An arginine on a loop of the target, a bacterial DUF2283 domain-containing protein, marks one end of the site addressed by this 94-residue minibinder. The rest consists largely of strands bearing aromatic and acidic side chains. All structures and outcomes here are computed, and none has been checked by experiment.

Target sequence: MRLEYFPDTDTLYIQLTDVRGADAQEVAEDVVLDFDDKGNVIGIEIEHASRRMNLRDLHVSALPQAV

Starting binder sequence: NPVNWGSSSEVDRKLHEKFVSLTLFILRKAGKSEEEIEEVLEEALEEAAETGDVIQVLKSLYFAYLTSEQNKEVRKEVIKRLNELYDLIEERNQ

In silico complex, binder last:
């Protein structure tokens, strides 16, 4: 999983799977889901991210060990 | 695997052409000056060569430079062009 913040556009991108995209749909204001050609969600785009969350505060627990 | 932009391979030449074209498309849509476009293009080519991840460099440019409103306008075209690059990368790996 890749999580990237782009300060100049205030966009948070969460890549769930590194595969080809086929479509993207805004499912709520400032929230876009990216889909593959089978309809699986492969990414999440959050626009105006600094208005929605505290970007300085990320808690991660219970994730599998990185290989 | 590093990408060799100086290669004479037809697949690598096409990959270079499409990478540059999509980079320019993104930066021009973002309204960047020609001077900034030259700087960012050079940096993008270097990063792609070092990492070998052409697609990730282009995705990062897309999100770094295009606002949510601009993204809505060009999203389908960007998806199409990224998939052309995926096709070339698959051809290169055969």
């Amino acid at each position: 999983m890749r999580l990237e913040y782009f300060p100049d556009t205030d966009t948070l991108y969460i890549q769930l799977t590194d595969v080809r995209g086929a479509d993207a749909q805004e499912v709520a204001e400032d929230v876009v889901l990216d889909f593959d050609d089978k309809g699986n969600v492969i990414g999440i785009e959050i626009e105006h991210a600094s208005r929605r969350m505290n970007l300085r505060d990320l808690h991660v627990s219970a994730l599998p060990q990185a290989v | 695997n590093p990408v060799n932009w100086g290669s004479s391979s037809e697949v690598d030449r096409k990959l270079h052409e499409k990478f540059v074209s999509l980079t320019l498309f993104i930066l021009r849509k973002a309204g960047k000056s020609e001077e900034e476009i030259e700087e960012v293009l050079e940096e993008a080519l270097e990063e792609a060569a070092e990492t070998g991840d052409v697609i990730q460099v282009l995705k990062s440019l897309y999100f770094a430079y295009l606002t949510s409103e601009q993204n809505k306008e060009v999203r389908k075209e960007v998806i199409k062009r990224l998939n052309e690059l995926y096709d070339l990368i698959e051809e290169r790996n055969q």

The binder meets the site with helix 3, helix 4 and the loop between them. Every edit is made in the binder and judged against the baseline, the best design so far, which is initially the starting sequence.

## Trial 1: F63I/K72R

Binder F63, in helix 3, packs against target F6, Y13 and E45 and forms a backbone hydrogen bond with target T9. K72, in helix 4, pairs with target E26. With F63I/K72R, the design ranks far lower. No reliable binding pose emerges. Isoleucine may cover the aromatic patch poorly, although this trial cannot separate the edits.

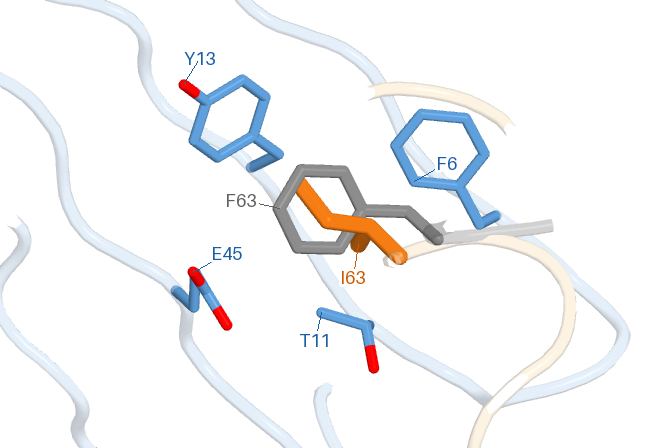
F63I beside target F6, T11, Y13 and E45, with the old side chain gray, the new one orange and target residues blue. Here and below, any dashes link polar atoms that lie close in one sampled model; some don't hold up in repeat predictions, and the text doesn't count them.

## Trial 2: D87Y

D87Y replaces a helix 4 aspartate that forms a salt bridge with target R20. Predicted affinity decreases sharply, and the binder cannot be placed with confidence. The likely cost is the loss of a negative charge facing the arginine.

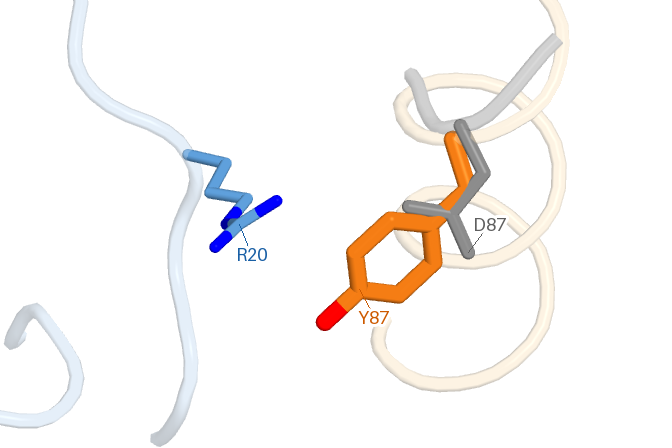
D87Y and target R20.

## Trial 3: A64Y/Y86F

A64Y enlarges a helix 3 residue resting on target F6, while Y86F removes the hydroxyl from a helix 4 ring lying against target R20. The pair ranks far lower. Both contacts persist, Y64 adds a hydrogen bond to target D8, and binder N71 adds one to target E47. These gains leave the decline unexplained.

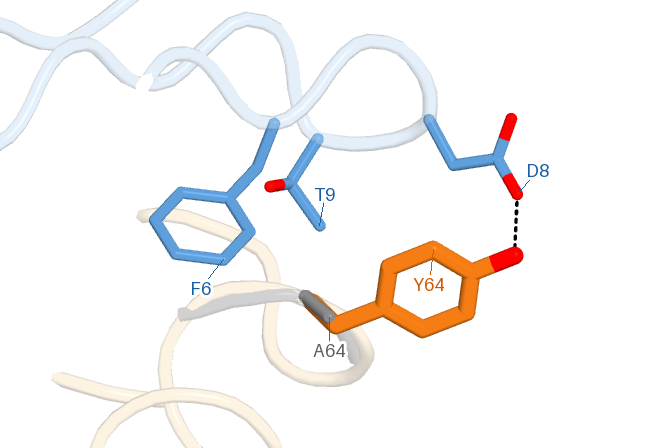
A64Y with target F6, D8 and T9.

## Trial 4: N83W/Y86D

In helix 4, N83 hydrogen-bonds to the backbone of target G21, and Y86 lies along target R20. N83W/Y86D brings a large decrease in predicted affinity. The modelled pose is uncertain. Tryptophan may be too bulky beside the target backbone, and aspartate, despite its complementary charge, lacks a ring to stack on the arginine.

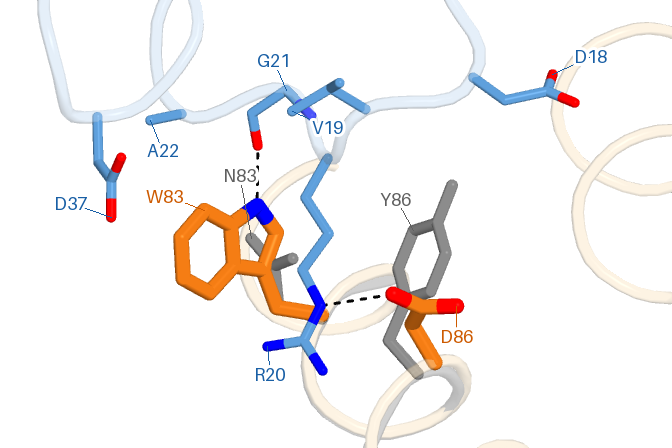
N83W/Y86D near target D18, V19, R20, G21, A22 and D37.

## Trial 5: I79L/Y86L

I79L/Y86L places leucine at two helix 4 positions, where I79 contacts target A22 and D23 and Y86 contacts target R20. The result ranks far below the baseline. L79 shifts toward target G21 and A22, while L86 and now N83 touch R20. Hydrophobicity alone appears insufficient here, and the native shape of either residue may matter.

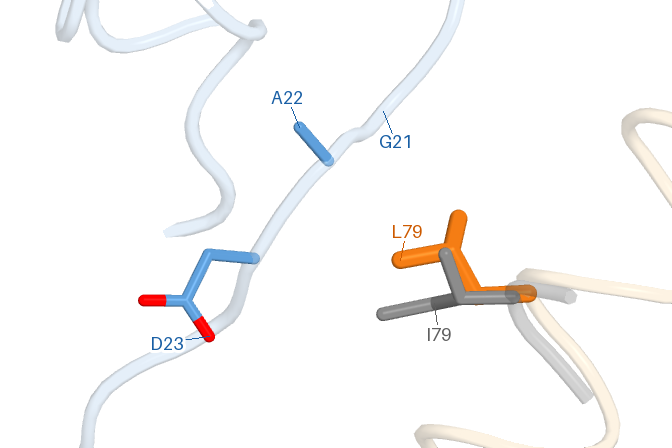
I79L with target G21, A22 and D23.

## Trial 6: Q56M/L66T

Q56M alters a helix 3 residue lying against target R2, and L66T a loop residue that only grazes target T9. Predicted affinity decreases. M56 touches both R2 and target Y13, T66 remains marginal, and binder K59 loses its hydrogen bond to target Q15. The extra nonpolar contact may not offset the loss of glutamine's polar group or leucine's bulk.

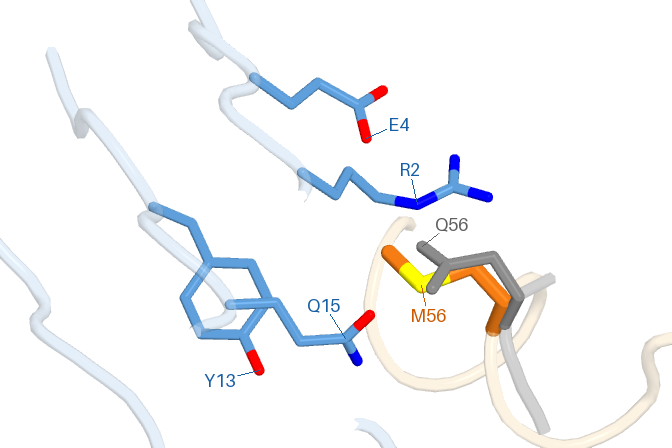
Q56M among target R2, E4, Y13 and Q15.

## Trial 7: Q56D/F63Y

Q56D puts a negative charge where glutamine meets target R2, and F63Y adds a hydroxyl to the ring contacting target F6, Y13 and E45. This design ranks lower. D56 forms a salt bridge with R2, and Y63 keeps the ring's contacts while hydrogen-bonding to E45, but K59 again releases target Q15. The new polar pairings may not repay the cost of shedding water.

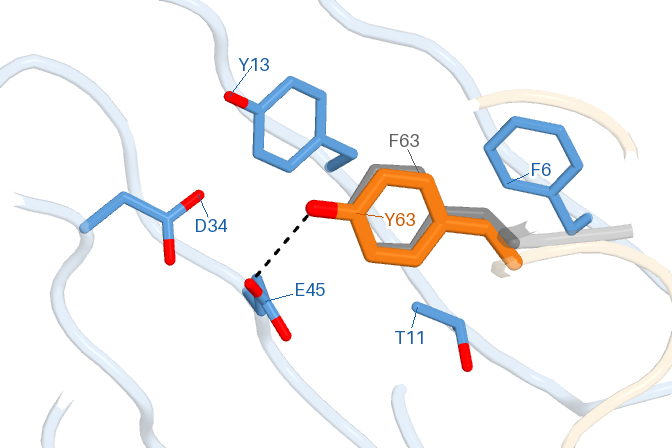
F63Y with target F6, T11, Y13, D34 and E45.

## Trial 8: Q56E/A64V

Q56E/A64V changes the helix 3 residues that touch target R2 and F6, respectively. Predicted affinity falls below that of the baseline. E56 pairs with R2 but also approaches the like-charged target E4. V64 stays on F6 and binder F63 reaches target T11, while binder S60 leaves F6 and K59 loses its bond to target Q15. Charge repulsion or crowding by valine could each contribute.

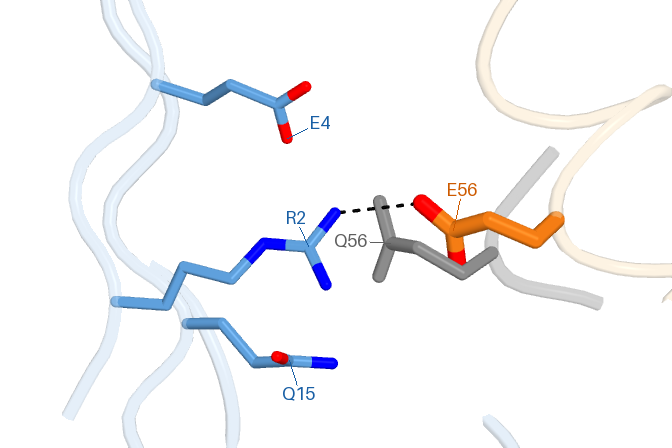
Q56E with target R2, E4 and Q15.

## Trial 9: V20I/S60R

Binder V20, in helix 1, has no persistent target contact, whereas S60, in helix 3, touches target F6. With V20I/S60R, predicted affinity increases, and both edits enter the baseline.

R60 keeps the F6 contact and extends to a salt bridge with target E4, while I20 stays clear of the target. Binder Q56 takes over from K59 in hydrogen-bonding to target Q15, S68 trades packing on target E47 for a backbone hydrogen bond, and R75 pairs with target D34. A long cationic side chain plausibly suits an aromatic ring flanked by an acid, though R60 is not tested apart from I20.

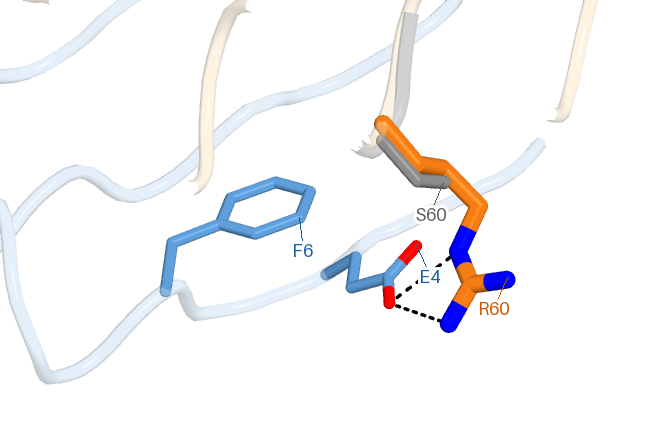
S60R with target E4 and F6.

## Trial 10: Q56D/I79R

Binder Q56 now contacts target R2 and Q15, and I79 rests on target A22 and D23. Q56D/I79R ranks lower than the new baseline. D56 pairs with R2 but gives up Q15, and R79 spans target G21 to D23, hydrogen-bonding to the A22 backbone. Binder K72 regains target E26, but T67 leaves target T9 and S68 loses its hydrogen bonds to target E47. The added charges may not compensate for the neutral contacts lost.

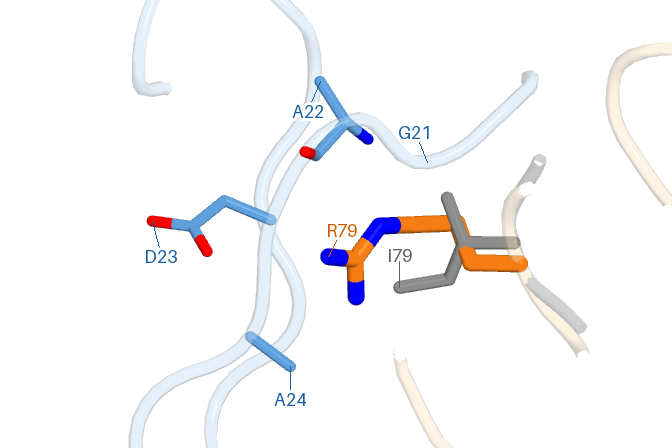
I79R alongside target G21, A22, D23 and A24.

## Trial 11: N83L

N83L swaps the amide that hydrogen-bonds to the backbone of target G21 for a nonpolar group of similar size. Predicted affinity decreases steeply. As with N83W/Y86D, no dependable pose is found. Because the size changes little, the result suggests a need for a compact hydrogen-bonding side chain.

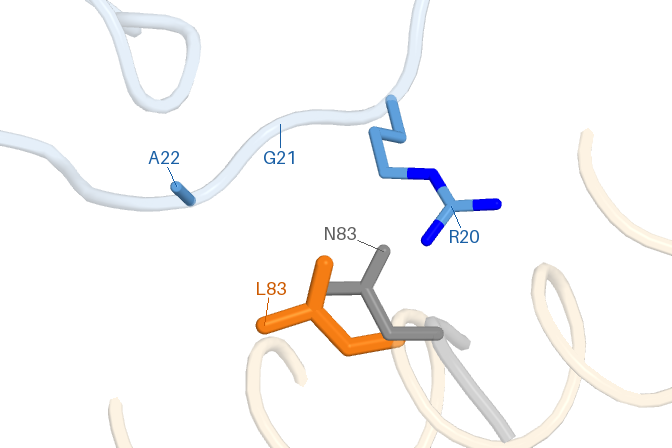
N83L near target R20, G21 and A22.

## Trial 12: D87P

D87P puts proline in helix 4, in place of the aspartate paired with target R20. The design ranks far lower. P87 hardly reaches R20, binder Y86 loses a hydrogen bond to the backbone of target V19, and Q56 releases target Q15. Proline may distort the helix, but the decline shared with D87Y points to the missing salt bridge.

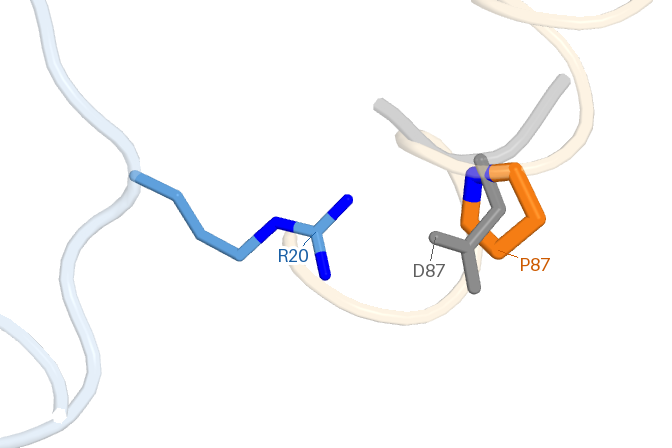
D87P and target R20.

## Trial 13: K72R

K72R, this time alone, changes a helix 4 lysine that has no stable target contact in the current baseline. The design ranks higher, and the edit is carried forward.

R72 makes no lasting contact either, but the preceding loop rearranges. Binder T67 packs against target E47, while S68 touches target V32 and moves its side-chain hydrogen bond from E47 to target E45. R75 leaves target A24. The benefit therefore seems indirect, perhaps through better seating of the loop. It also makes F63I the likelier cause of the decline in trial 1, although the baseline differs.

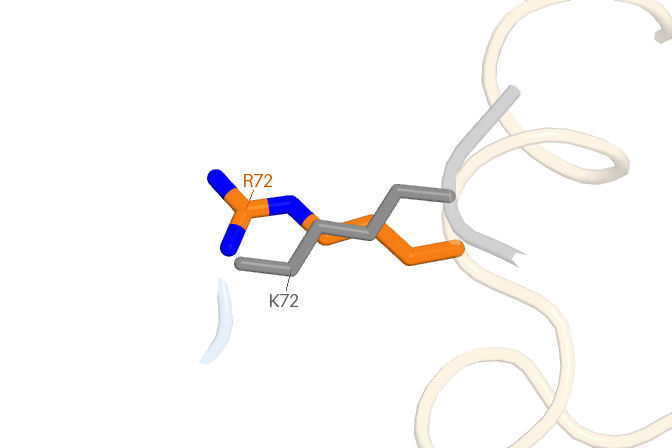
K72R, with no target residue near enough to be drawn.

## Trial 14: E69D

Binder E69, in the loop, packs against target E26, D30 and E47 despite their like charge, and hydrogen-bonds to the D30 backbone and, through its own backbone, to E47. Shortening it with E69D greatly decreases predicted affinity. D69 retains only an unfavorable proximity to E47. Binder T67 and S68 lose their packing on E47 and target V32, although R72 reaches the backbone of target A24. Glutamate's extra length probably lets it anchor the loop.

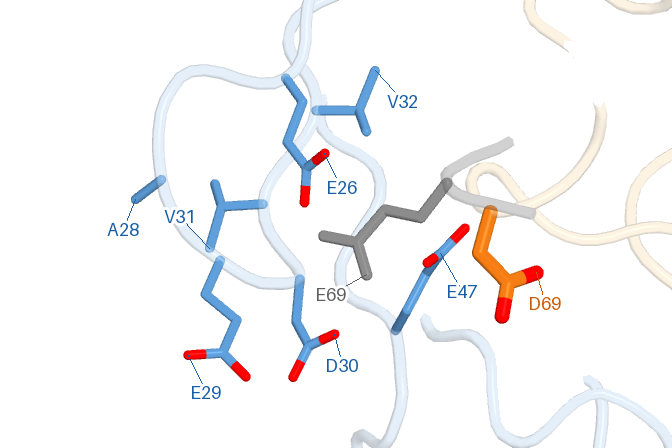
E69D with target E26, A28, E29, D30, V31, V32 and E47.

## Trial 15: K59V/A64D

In helix 3, K59 brushes target Y13, Q15, D18 and V19, and A64 sits on target F6. K59V/A64D ranks far lower. The prediction yields no trustworthy pose. Aspartate is a poor chemical match for a phenyl ring, and both edits make the binder more negative against an acidic target, so either could be responsible.

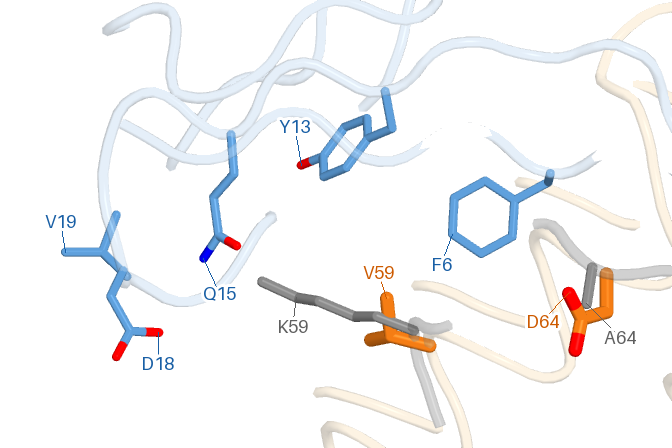
K59V/A64D with target F6, Y13, Q15, D18 and V19.

## Trial 16: I37A/F63N

I37A trims a helix 2 residue with no regular target contact, and F63N replaces the ring set against target F6, Y13 and E45. A large decrease in predicted affinity follows. N63 still touches F6 and Y13 but loses E45 and the backbone bond to target T9, which passes to binder A64. K59 gains bonds to target D18 and V19, while R60 leaves F6 and S68 leaves target V32 and E45. A small amide probably cannot fill the ring's space, though I37A may also weaken the binder's fold.

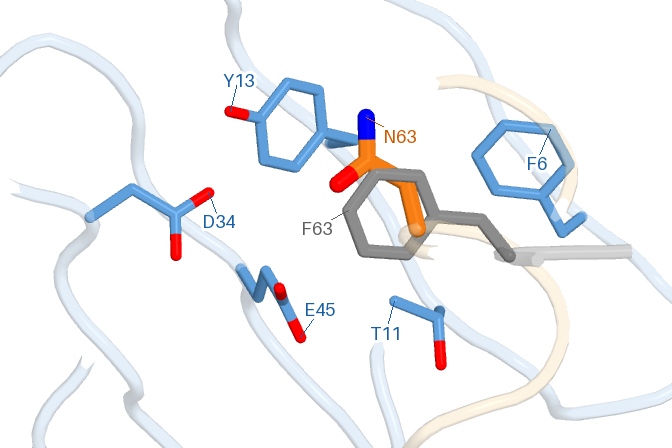
F63N with target F6, T11, Y13, D34 and E45.

## Trial 17: L66M

L66M alters the loop leucine that makes only glancing contact with target T9. The variant ranks far below the baseline. M66 is equally peripheral, but binder T67, S68 and E69 lose their packing on target E47, V32 and E26, respectively. S68 and R75 recover earlier contacts with target E47 and A24. Together with the decline for Q56M/L66T, this suggests that leucine helps shape the loop.

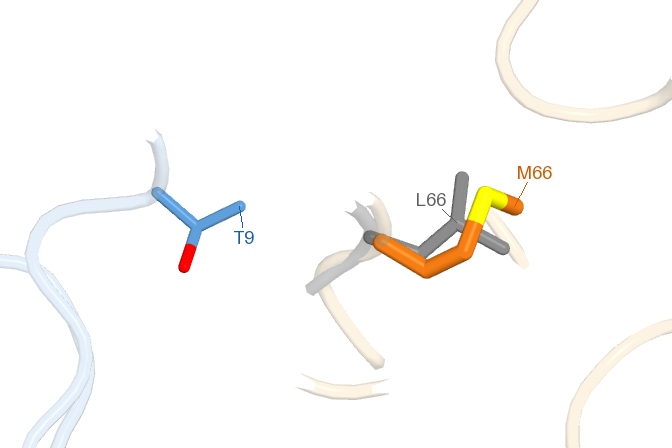
L66M and target T9.

## What the predictions favor

The best design comes from trial 13 and carries V20I/S60R/K72R. It ranks far higher than the starting binder, and its interface is predicted with confidence.

Final binder sequence: NPVNWGSSSEVDRKLHEKFISLTLFILRKAGKSEEEIEEVLEEALEEAAETGDVIQVLKRLYFAYLTSEQNREVRKEVIKRLNELYDLIEERNQ

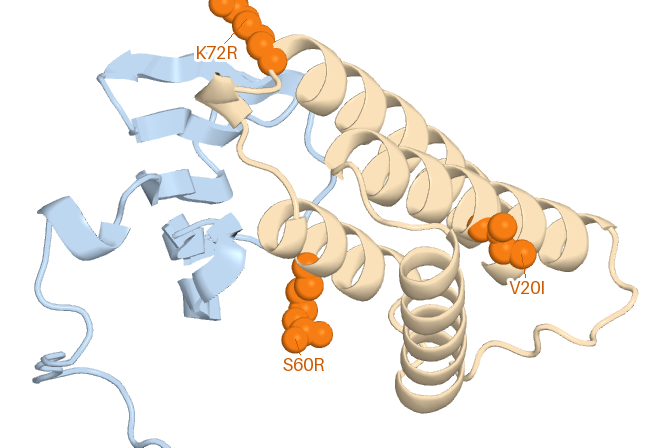
The final complex, with the target pale blue, the binder pale orange and side chains that differ from the start as orange spheres.

Around target R20, the predictions favor an acid at binder position 87, accompanied by E90, and a compact amide at 83 to bond with the backbone of target G21. Y86 and I79 are best retained, although they are only varied alongside other edits.

At target F6 and Y13, the preferred arrangement is phenylalanine at binder position 63, a small residue at 64, neutral glutamine at 56 and arginine at 60 reaching target E4. These preferences also rest on paired edits.

Along the target's acidic strands, binder R75 pairs with D34 and E45, while T67, S68 and a full-length glutamate at 69 seat the loop. Leucine at 66 and arginine at 72 appear to help indirectly.

The predictions argue against removing the charge at 87, placing hydrophobic residues at 83, replacing the ring at 63 with a smaller group, or shortening E69. They also caution against judging an edit by a new salt bridge or hydrogen bond alone, since several designs gain one and still rank lower.